# Fitting a nanobody to a histidine phosphatase family protein

An arginine projects from a helix of the target, a histidine phosphatase family protein from Actinomycetota. It offers a binder both a charged tip and a long hydrocarbon stem.

The target sequence is: MSPGLDARDGEIVLVRHAETEWSRAGRHTGRSDVPLSEHGRSLARALAAALAQWRFEHVLVSPARRARETCELCGLGGQASVREELREWDYGDYEGLTSAEVQARRPGWSLWRDGCPGGEKVEAVGRRADRVIAELQAPGGAVAVFSHGHLLRVLGARWIGLAAAEGARLLLATAAVCVLGEEHETRALARWSCATSYSEAP

The starting binder, a 116-residue nanobody, is: EVQLVESGGGLVQAGGSLRLFCAASGFISDDAMMAWLRQAPGKRREWVALIEDDGGAFYADSVKDRFTISRDNAKNTVSLQMNSLKPEDTAIYFCARFEPGKNALWGQGTQVTVSS

Predicted complex (target, then binder):
């Protein structure tokens, strides 16, 4: 066993796709194939510098256009493999609505507790996340994963053995980077929702 | 403590079939997933097939419709029926168990060699 192996070779890096008009407005974007905003495209290009510290052996991406565009604009599109399991939470009847709009019709509604009619409950998202984690545990070099806010939050919770609903406690900004890791033998979120090291002036 | 032992590997001609078995020496928890992964020389270990606690099966595109994963809880085994084998299926095949929040448990692997 070589505990001093380069951690970057085995790291799992998660990226939430960059901004869309719907994400900026707080609209549940599941199966609707909304493209990146211009601001989102700018931040996606900037991700290249942040991600250059890794040499990814494998890149996985959600089929959604917004995730694929983020992956392409940061320079990793040529090596990406699409995974259906990386799709966002299926919001069913609540697709395109904000939480406030849902709560106006259903007081006290919580995505995490209640899920979405015609869509997914948190347990189903958790099982999908577990299948992704199973793939990510194959031995090898660094892996990048381009996906969505709620799916990646659930995946982070599941990585460290929490119930999928605990993803509610793991906020994740668009174009942010997370690193899954471990300390000794304890699974950990080594970095969570890290912004790039630059910003555009208003 | 659970140990996983694979068997059933060997040399087979292209177009042939093999059945791999994985025996677990202990209890497989209700929420454990079992899987087969494979590693060709010089390549990353890749998933092949996965079976959930309720019997739901999932397959990599490269093996879909040719391979079938199944589990027999009474015998504490997981199997992989491999049909229409191709030279690119040549690899060491590993049985794995995945539990939420825990590192994967791996078997030692069994060699499958498909000759043209």
């Amino acid at each position: 066993m070589s505990p001093g192996l380069d951690a970057r070779d085995g790291e799992i890096v998660l990226v939430r796709h960059a901004e869309t008009e719907w994400s900026r407005a707080g609209r549940h974007t599941g199966r609707s194939d909304v493209p990146l905003s211009e601001h989102g495209r700018s931040l996606a290009r900037a991700l290249a510098a942040a991600l250059a510290q890794w040499r990814f052996e494998h890149v996985l991406v959600s089929p959604a256009r917004r995730a694929r565009e983020t992956c392409e604009l940061c320079g990793l599109g040529g090596q990406a493999s699409v995974r259906e399991e990386l799709r966002e939470w299926d919001y069913g009847d609540y697709e395109g609505l904000t939480s406030a709009e849902v709560q106006a019709r259903r007081p006290g509604w919580s995505l995490w507790r209640d899920g979405c009619p015609g869509g997914e409950k948190v347990e189903a998202v958790g099982r999908r996340a577990d299948r992704v984690i199973a793939e990510l545990q194959a031995p090898g070099g660094a892996v990048a994963v381009f996906s969505h806010g709620h799916l990646l939050r659930v995946l982070g919770a599941r990585w460290i053995g929490l119930a999928a609903a605990e993803g509610a406690r793991l906020l994740l900004a668009t174009a942010a980077v997370c690193v899954l890791g471990e300390e000794h033998e304890t699974r950990a979120l080594a970095r969570w929702s890290c912004a790039t090291s630059y910003s555009e002036a208003p | 403590e659970v140990q996983l032992v694979e068997s059933g590997g060997g040399l087979v001609q292209a177009g042939g079939s093999l059945r791999l078995f994985c025996a677990a020496s202990g209890f497989i928890s209700d929420d454990a997933m079992m899987a087969w992964l494979r590693q060709a020389p010089g390549k990353r270990r890749e998933w092949v097939a996965l079976i959930e606690d309720d019997g739901g099966a999932f397959y990599a595109d490269s093996v879909k419709d040719r391979f079938t994963i199944s589990r027999d809880n009474a015998k504490n085994t997981v199997s992989l029926q491999m049909n229409s084998l191709k030279p690119e299926d040549t690899a060491i095949y590993f049985c794995a168990r995945f539990e939420p929040g825990k590192n994967a448990l791996w078997g030692q692997g069994t060699q499958v060699t498909v000759s043209s």

Numbering is sequential along each chain and follows no antibody scheme. The arginine is the target's Arg131, and the site continues along its helix and onto nearby loops. Each mutant is compared with the parent sequence, meaning the best design so far. All structures and outcomes here are computed, and none is confirmed by experiment.

## 1. Asn103 to Pro

Is binding impaired by changing Asn103 to Pro in CDR3? No, it is predicted to be preserved, and the parent sequence stays. Asparagine hydrogen-bonds to the target's Arg187, whereas proline only grazes that area. Two framework contacts with the target's Pro139 also disappear, so the contacts do not explain the even result.

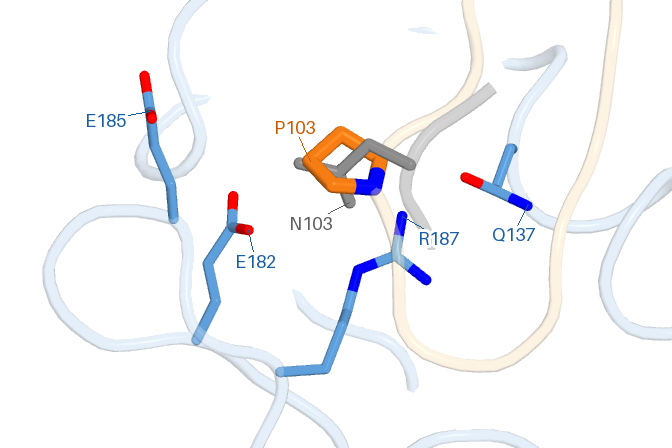
Asn103 to Pro, with the old side chain gray, the new one orange, and target residues Gln137, Glu182, Glu185 and Arg187 blue. Each close-up shows one of several predicted models, with close polar atoms joined by dashes; the discussion ignores those that don't recur across predictions.

## 2. Asp53 to Tyr

Is Asp53 to Tyr in CDR2 an improvement or a regression? Neither; predicted binding is on par, and aspartate stays. Neither side chain makes lasting contact with the target, which may be why exchanging a charge for a ring matters little here.

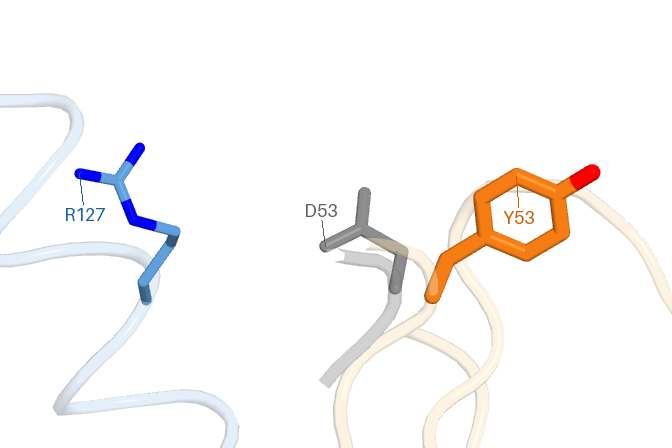
Asp53 to Tyr, shown with the target's Arg127.

## 3. Leu50 to Phe

Put plainly, does Leu50 to Phe in CDR2 help or harm binding? Neither, really, in the prediction, so leucine remains. Leucine rests against the target's Arg131, and the larger ring reaches Ala134 too. Meanwhile the binder's Asn103 loses its hydrogen bond to the target's Arg187, perhaps offsetting the gain.

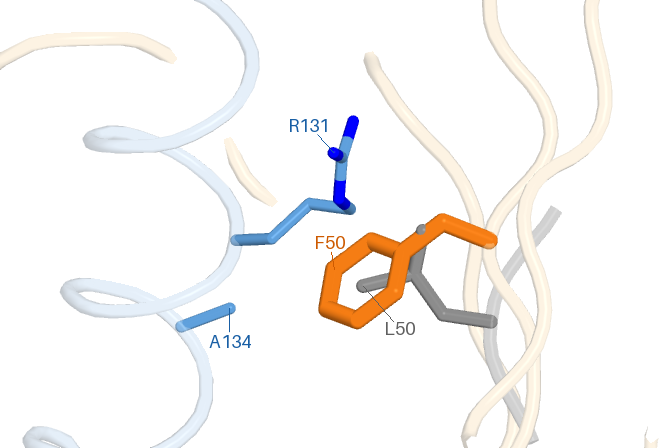
Leu50 to Phe, with the target's Arg131 and Ala134.

## 4. Gly101 to Asn and Ala104 to Asp

Do Gly101 to Asn and Ala104 to Asp, both in CDR3, reduce affinity? Yes, predicted affinity falls sharply, and both are discarded. In the parent sequence, Gly101 skims the target from Arg158 to Gly161, and the backbone of Ala104 hydrogen-bonds to the target's Gln137. The mutant cannot be placed reliably on the target. Crowding or the added charge could be responsible, but neither replacement can be singled out.

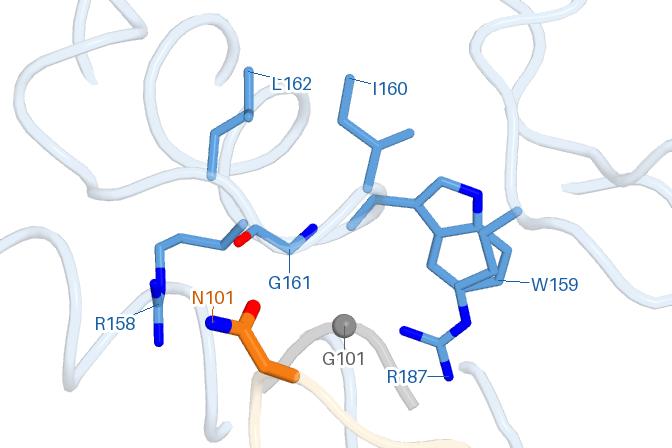
Gly101 to Asn, overlaid on the parent's pose, with the target's Arg158 through Leu162 and Arg187.

## 5. Asp54 to Asn

Can you tell whether Asp54 to Asn in CDR2 loses or gains affinity? It gains predicted affinity, and this mutant becomes the parent sequence. Aspartate forms a salt bridge with the target's Arg127, while the neutral amide hardly reaches it. Losing a salt bridge does not itself explain a gain. One possibility is less repulsion within the binder's acidic run of Glu52, Asp53 and Asp54.

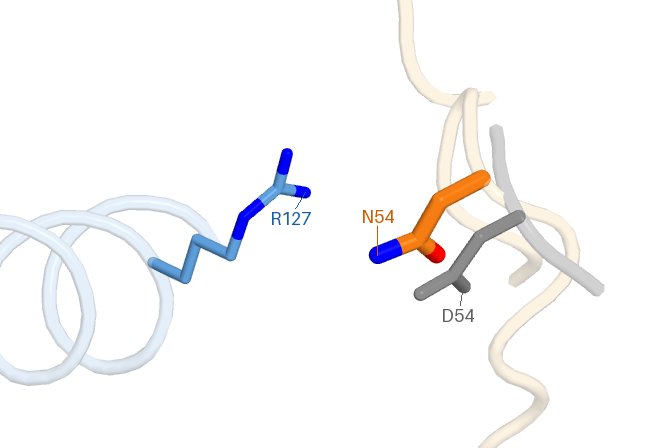
Asp54 to Asn, with the target's Arg127.

## 6. Phe98 to Ile

Would Phe98 to Ile in CDR3 help or hurt the interaction? It is predicted to hurt, so phenylalanine stays. The ring covers the target's Ala134 and Gln137, but isoleucine meets only Ala134. The binder's Met33 also leaves the target's Arg131. A new salt bridge from framework Arg44 to the target's Glu57 apparently cannot make up for the lost packing.

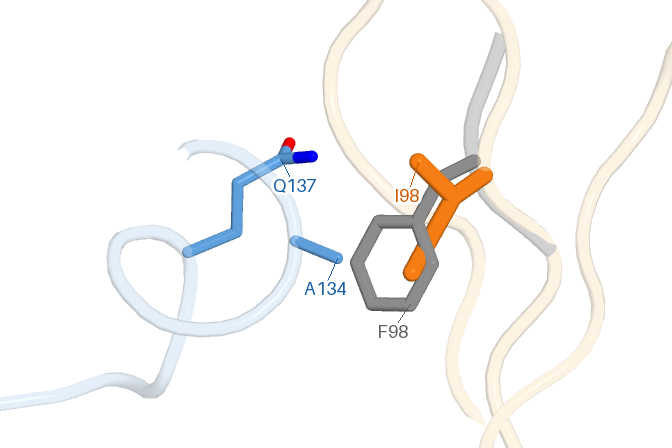
Phe98 to Ile, with the target's Ala134 and Gln137.

## 7. Gly101 to Leu

Is binding impaired by Gly101 to Leu in CDR3? Yes, predicted binding is severely impaired, and glycine is kept. Leucine presses against the target's Gly161, which glycine only brushes. However, the binder's Pro100 loses contact with the target's Arg158, and Asn103 loses a hydrogen bond to the target's Glu182. The loop probably needs glycine's small size or backbone freedom to settle here.

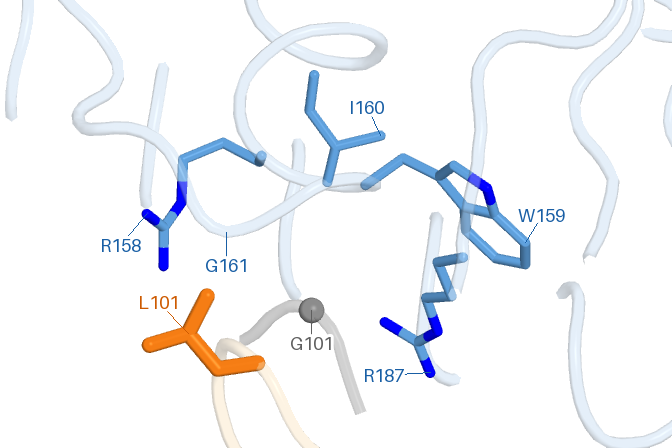
Gly101 to Leu, with the target's Arg158 through Gly161 and Arg187.

## 8. Asp53 to Asn

Is Asp53 to Asn in CDR2 an improvement or a regression? A regression in predicted binding, so it is dropped. In this parent sequence, Asp53 forms a salt bridge with the target's Arg127. Asparagine makes no lasting contact, and the binder's Glu52 loses its own bridge to that arginine. Tyrosine is tolerated here alongside Asp54, so the charge at position 53 seems to matter once its neighbor is neutral.

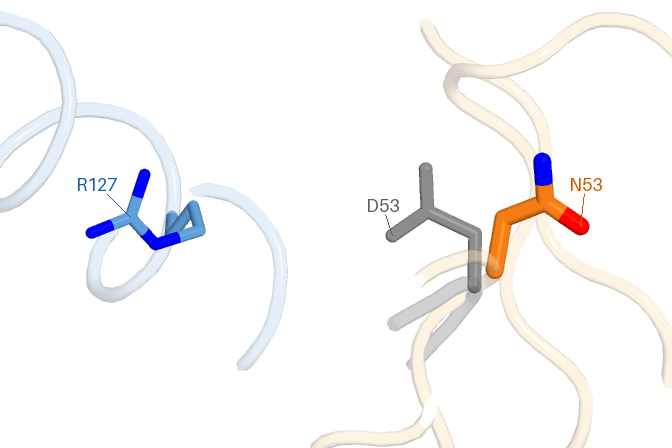
Asp53 to Asn, with the target's Arg127.

## 9. Phe58 to Leu

Does Phe58 to Leu in CDR2 help or harm binding? It harms predicted binding greatly, and the parent sequence stands. Phenylalanine lies against the target's Arg131, whereas the mutant finds no dependable docking arrangement. Aromatic rings pair well with arginine, which suggests that hydrophobicity alone is not enough here.

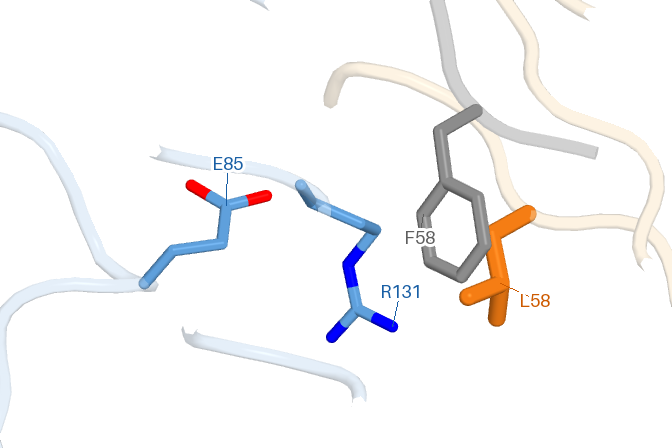
Phe58 to Leu, with the target's Glu85 and Arg131.

## 10. Ala104 to Pro

Does Ala104 to Pro in CDR3 reduce affinity? No, predicted affinity increases, and proline joins the parent sequence. The backbone hydrogen bond to the target's Gln137 gives way to packing against the same residue, and the ring may also steady the loop. Framework contacts shift as well. Arg44 takes over from Arg45 against the target's Pro139, Arg45 hydrogen-bonds to the backbone of the target's Ala138, and Trp106 leaves both target residues.

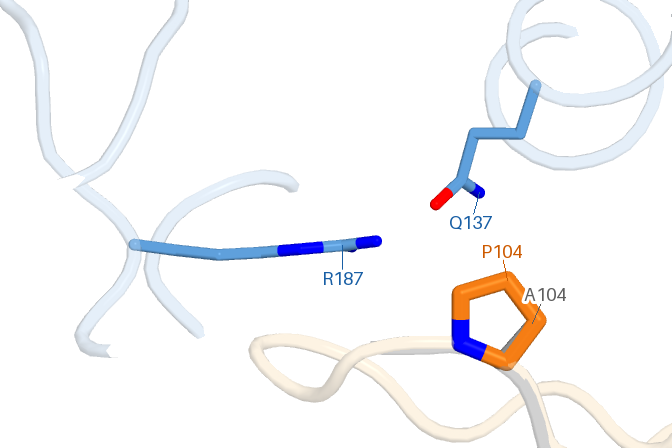
Ala104 to Pro, with the target's Gln137 and Arg187.

## 11. Phe98 to Trp

Would you say that Phe98 to Trp in CDR3 loses or gains affinity? It loses predicted affinity and is set aside. Like isoleucine, tryptophan keeps contact with the target's Ala134 but gives up Gln137. With both a smaller and a larger side chain falling short, phenylalanine's particular shape seems to suit this patch of helix.

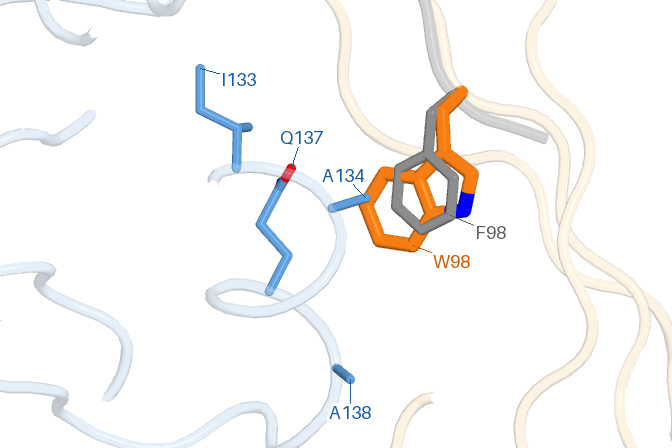
Phe98 to Trp, with the target's Ile133, Ala134, Gln137 and Ala138.

## 12. Met33 to Ile and Leu50 to Met

Would Met33 to Ile in CDR1, together with Leu50 to Met in CDR2, help or hurt? The pair is predicted to help, and both enter the parent sequence. Ile33 retains the contacts with the target's Asp130 and Arg131. Flexible Met50 extends beyond the target's Arg131 to Ala134 and Glu135. That wider coverage may contribute, but neither replacement is tested alone, so the gain belongs to the pair.

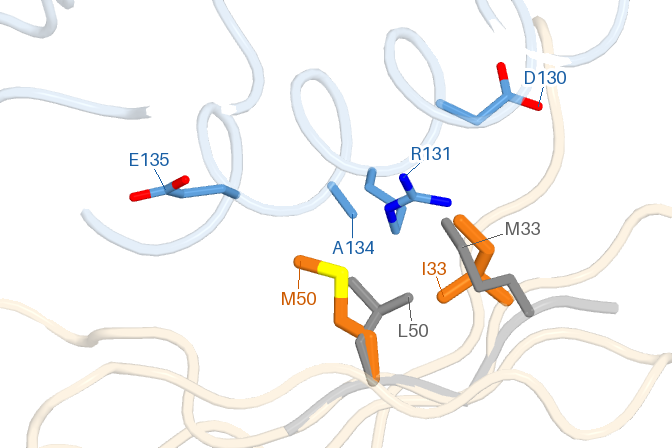
Met33 to Ile and Leu50 to Met, with the target's Asp130, Arg131, Ala134 and Glu135.

## 13. Phe58 to Met and Lys102 to Leu

Is binding impaired by Phe58 to Met in CDR2 combined with Lys102 to Leu in CDR3? Yes, heavily in the prediction, and neither is kept. Met58 still meets the target's Arg131 and adds Glu85, while Leu102 preserves the backbone hydrogen bond to the target's Arg187. These contacts do not account for the drop. Loss of the aromatic ring would fit the Phe58 to Leu result, though removing the lysine may also matter.

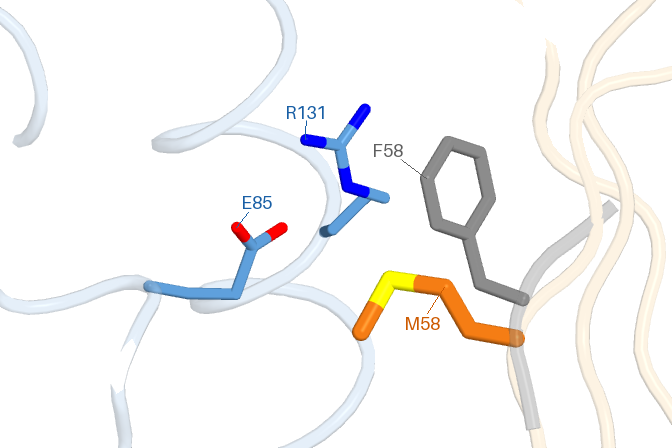
Phe58 to Met, with the target's Glu85 and Arg131.

## 14. Glu52 to Leu

Is Glu52 to Leu in CDR2 an improvement or a regression? A large regression in predicted binding, so glutamate stays. Its salt bridge with the target's Arg131 dwindles to a glancing contact, and framework Arg44 slips off the target's Pro139. Leucine probably leaves the charge of Arg131 without a partner among the binder's nonpolar side chains.

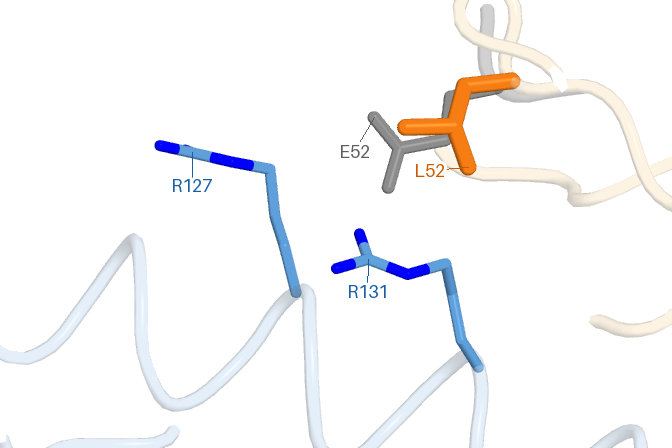
Glu52 to Leu, with the target's Arg127 and Arg131.

## 15. Pro104 to Gln

In plain terms, does Pro104 to Gln in CDR3 help or harm binding? It does great harm to predicted binding, and proline remains. Glutamine still leans on the target's Gln137, but hydrogen bonds vanish between the backbones of binder Gly101 and target Arg158, and between binder Asn103 and target Arg187. This suggests that proline's value lies in shaping the loop around it.

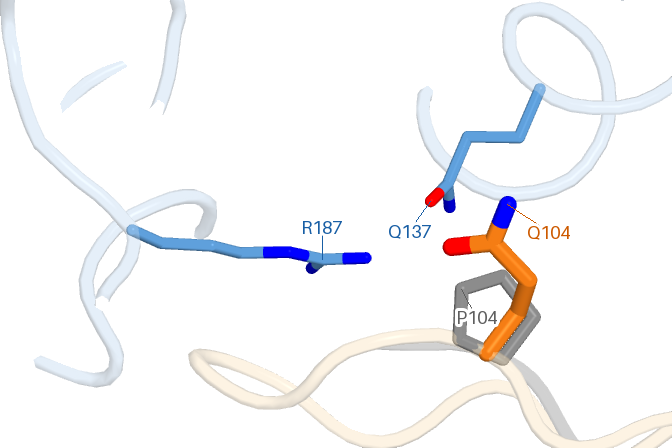
Pro104 to Gln, with the target's Gln137 and Arg187.

## What this target wants from a binder

The best design overall is mutant 12, which carries Met33 to Ile, Leu50 to Met, Asp54 to Asn and Ala104 to Pro. Its predicted binding is far better than the starting nanobody's, and its interface is modelled with confidence.

Its sequence is: EVQLVESGGGLVQAGGSLRLFCAASGFISDDAIMAWLRQAPGKRREWVAMIEDNGGAFYADSVKDRFTISRDNAKNTVSLQMNSLKPEDTAIYFCARFEPGKNPLWGQGTQVTVSS

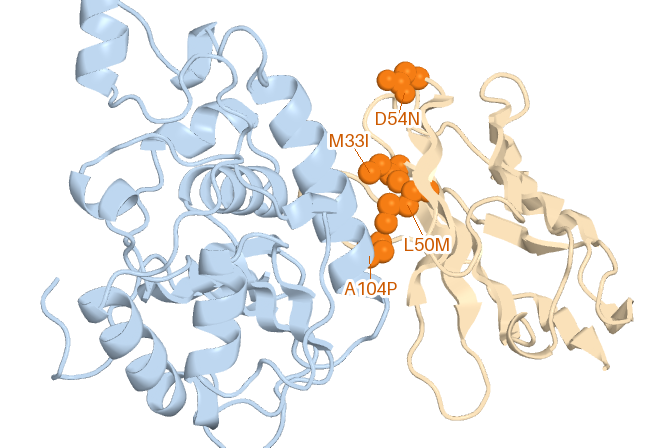
The whole final complex, with the target pale blue, the binder pale orange, and side chains that differ from the start as orange spheres.

The predictions favor surrounding the target's Arg131 with an acid at binder position 52, an aromatic ring at 58, and nonpolar side chains at 33 and 50, where isoleucine with methionine does best among the combinations tried. Near the target's Arg127, they favor neutral Asn54 with Asp53 kept beside it.

Farther along the helix, they favor phenylalanine at binder position 98 against the target's Ala134 and Gln137, and proline at 104 against Gln137. Glycine at 101 appears to let CDR3 approach the target's Arg158, while the hydrogen bonding of Asn103 looks dispensable, at least in the starting design. Framework residues Leu37, Arg44, Arg45 and Trp47 also meet the target, though their preferences are untested.

The predictions argue against removing the acid at binder position 52, trading the ring at 58 for an aliphatic chain, resizing Phe98, adding bulk at 101, or exchanging Pro104 for a flexible polar residue.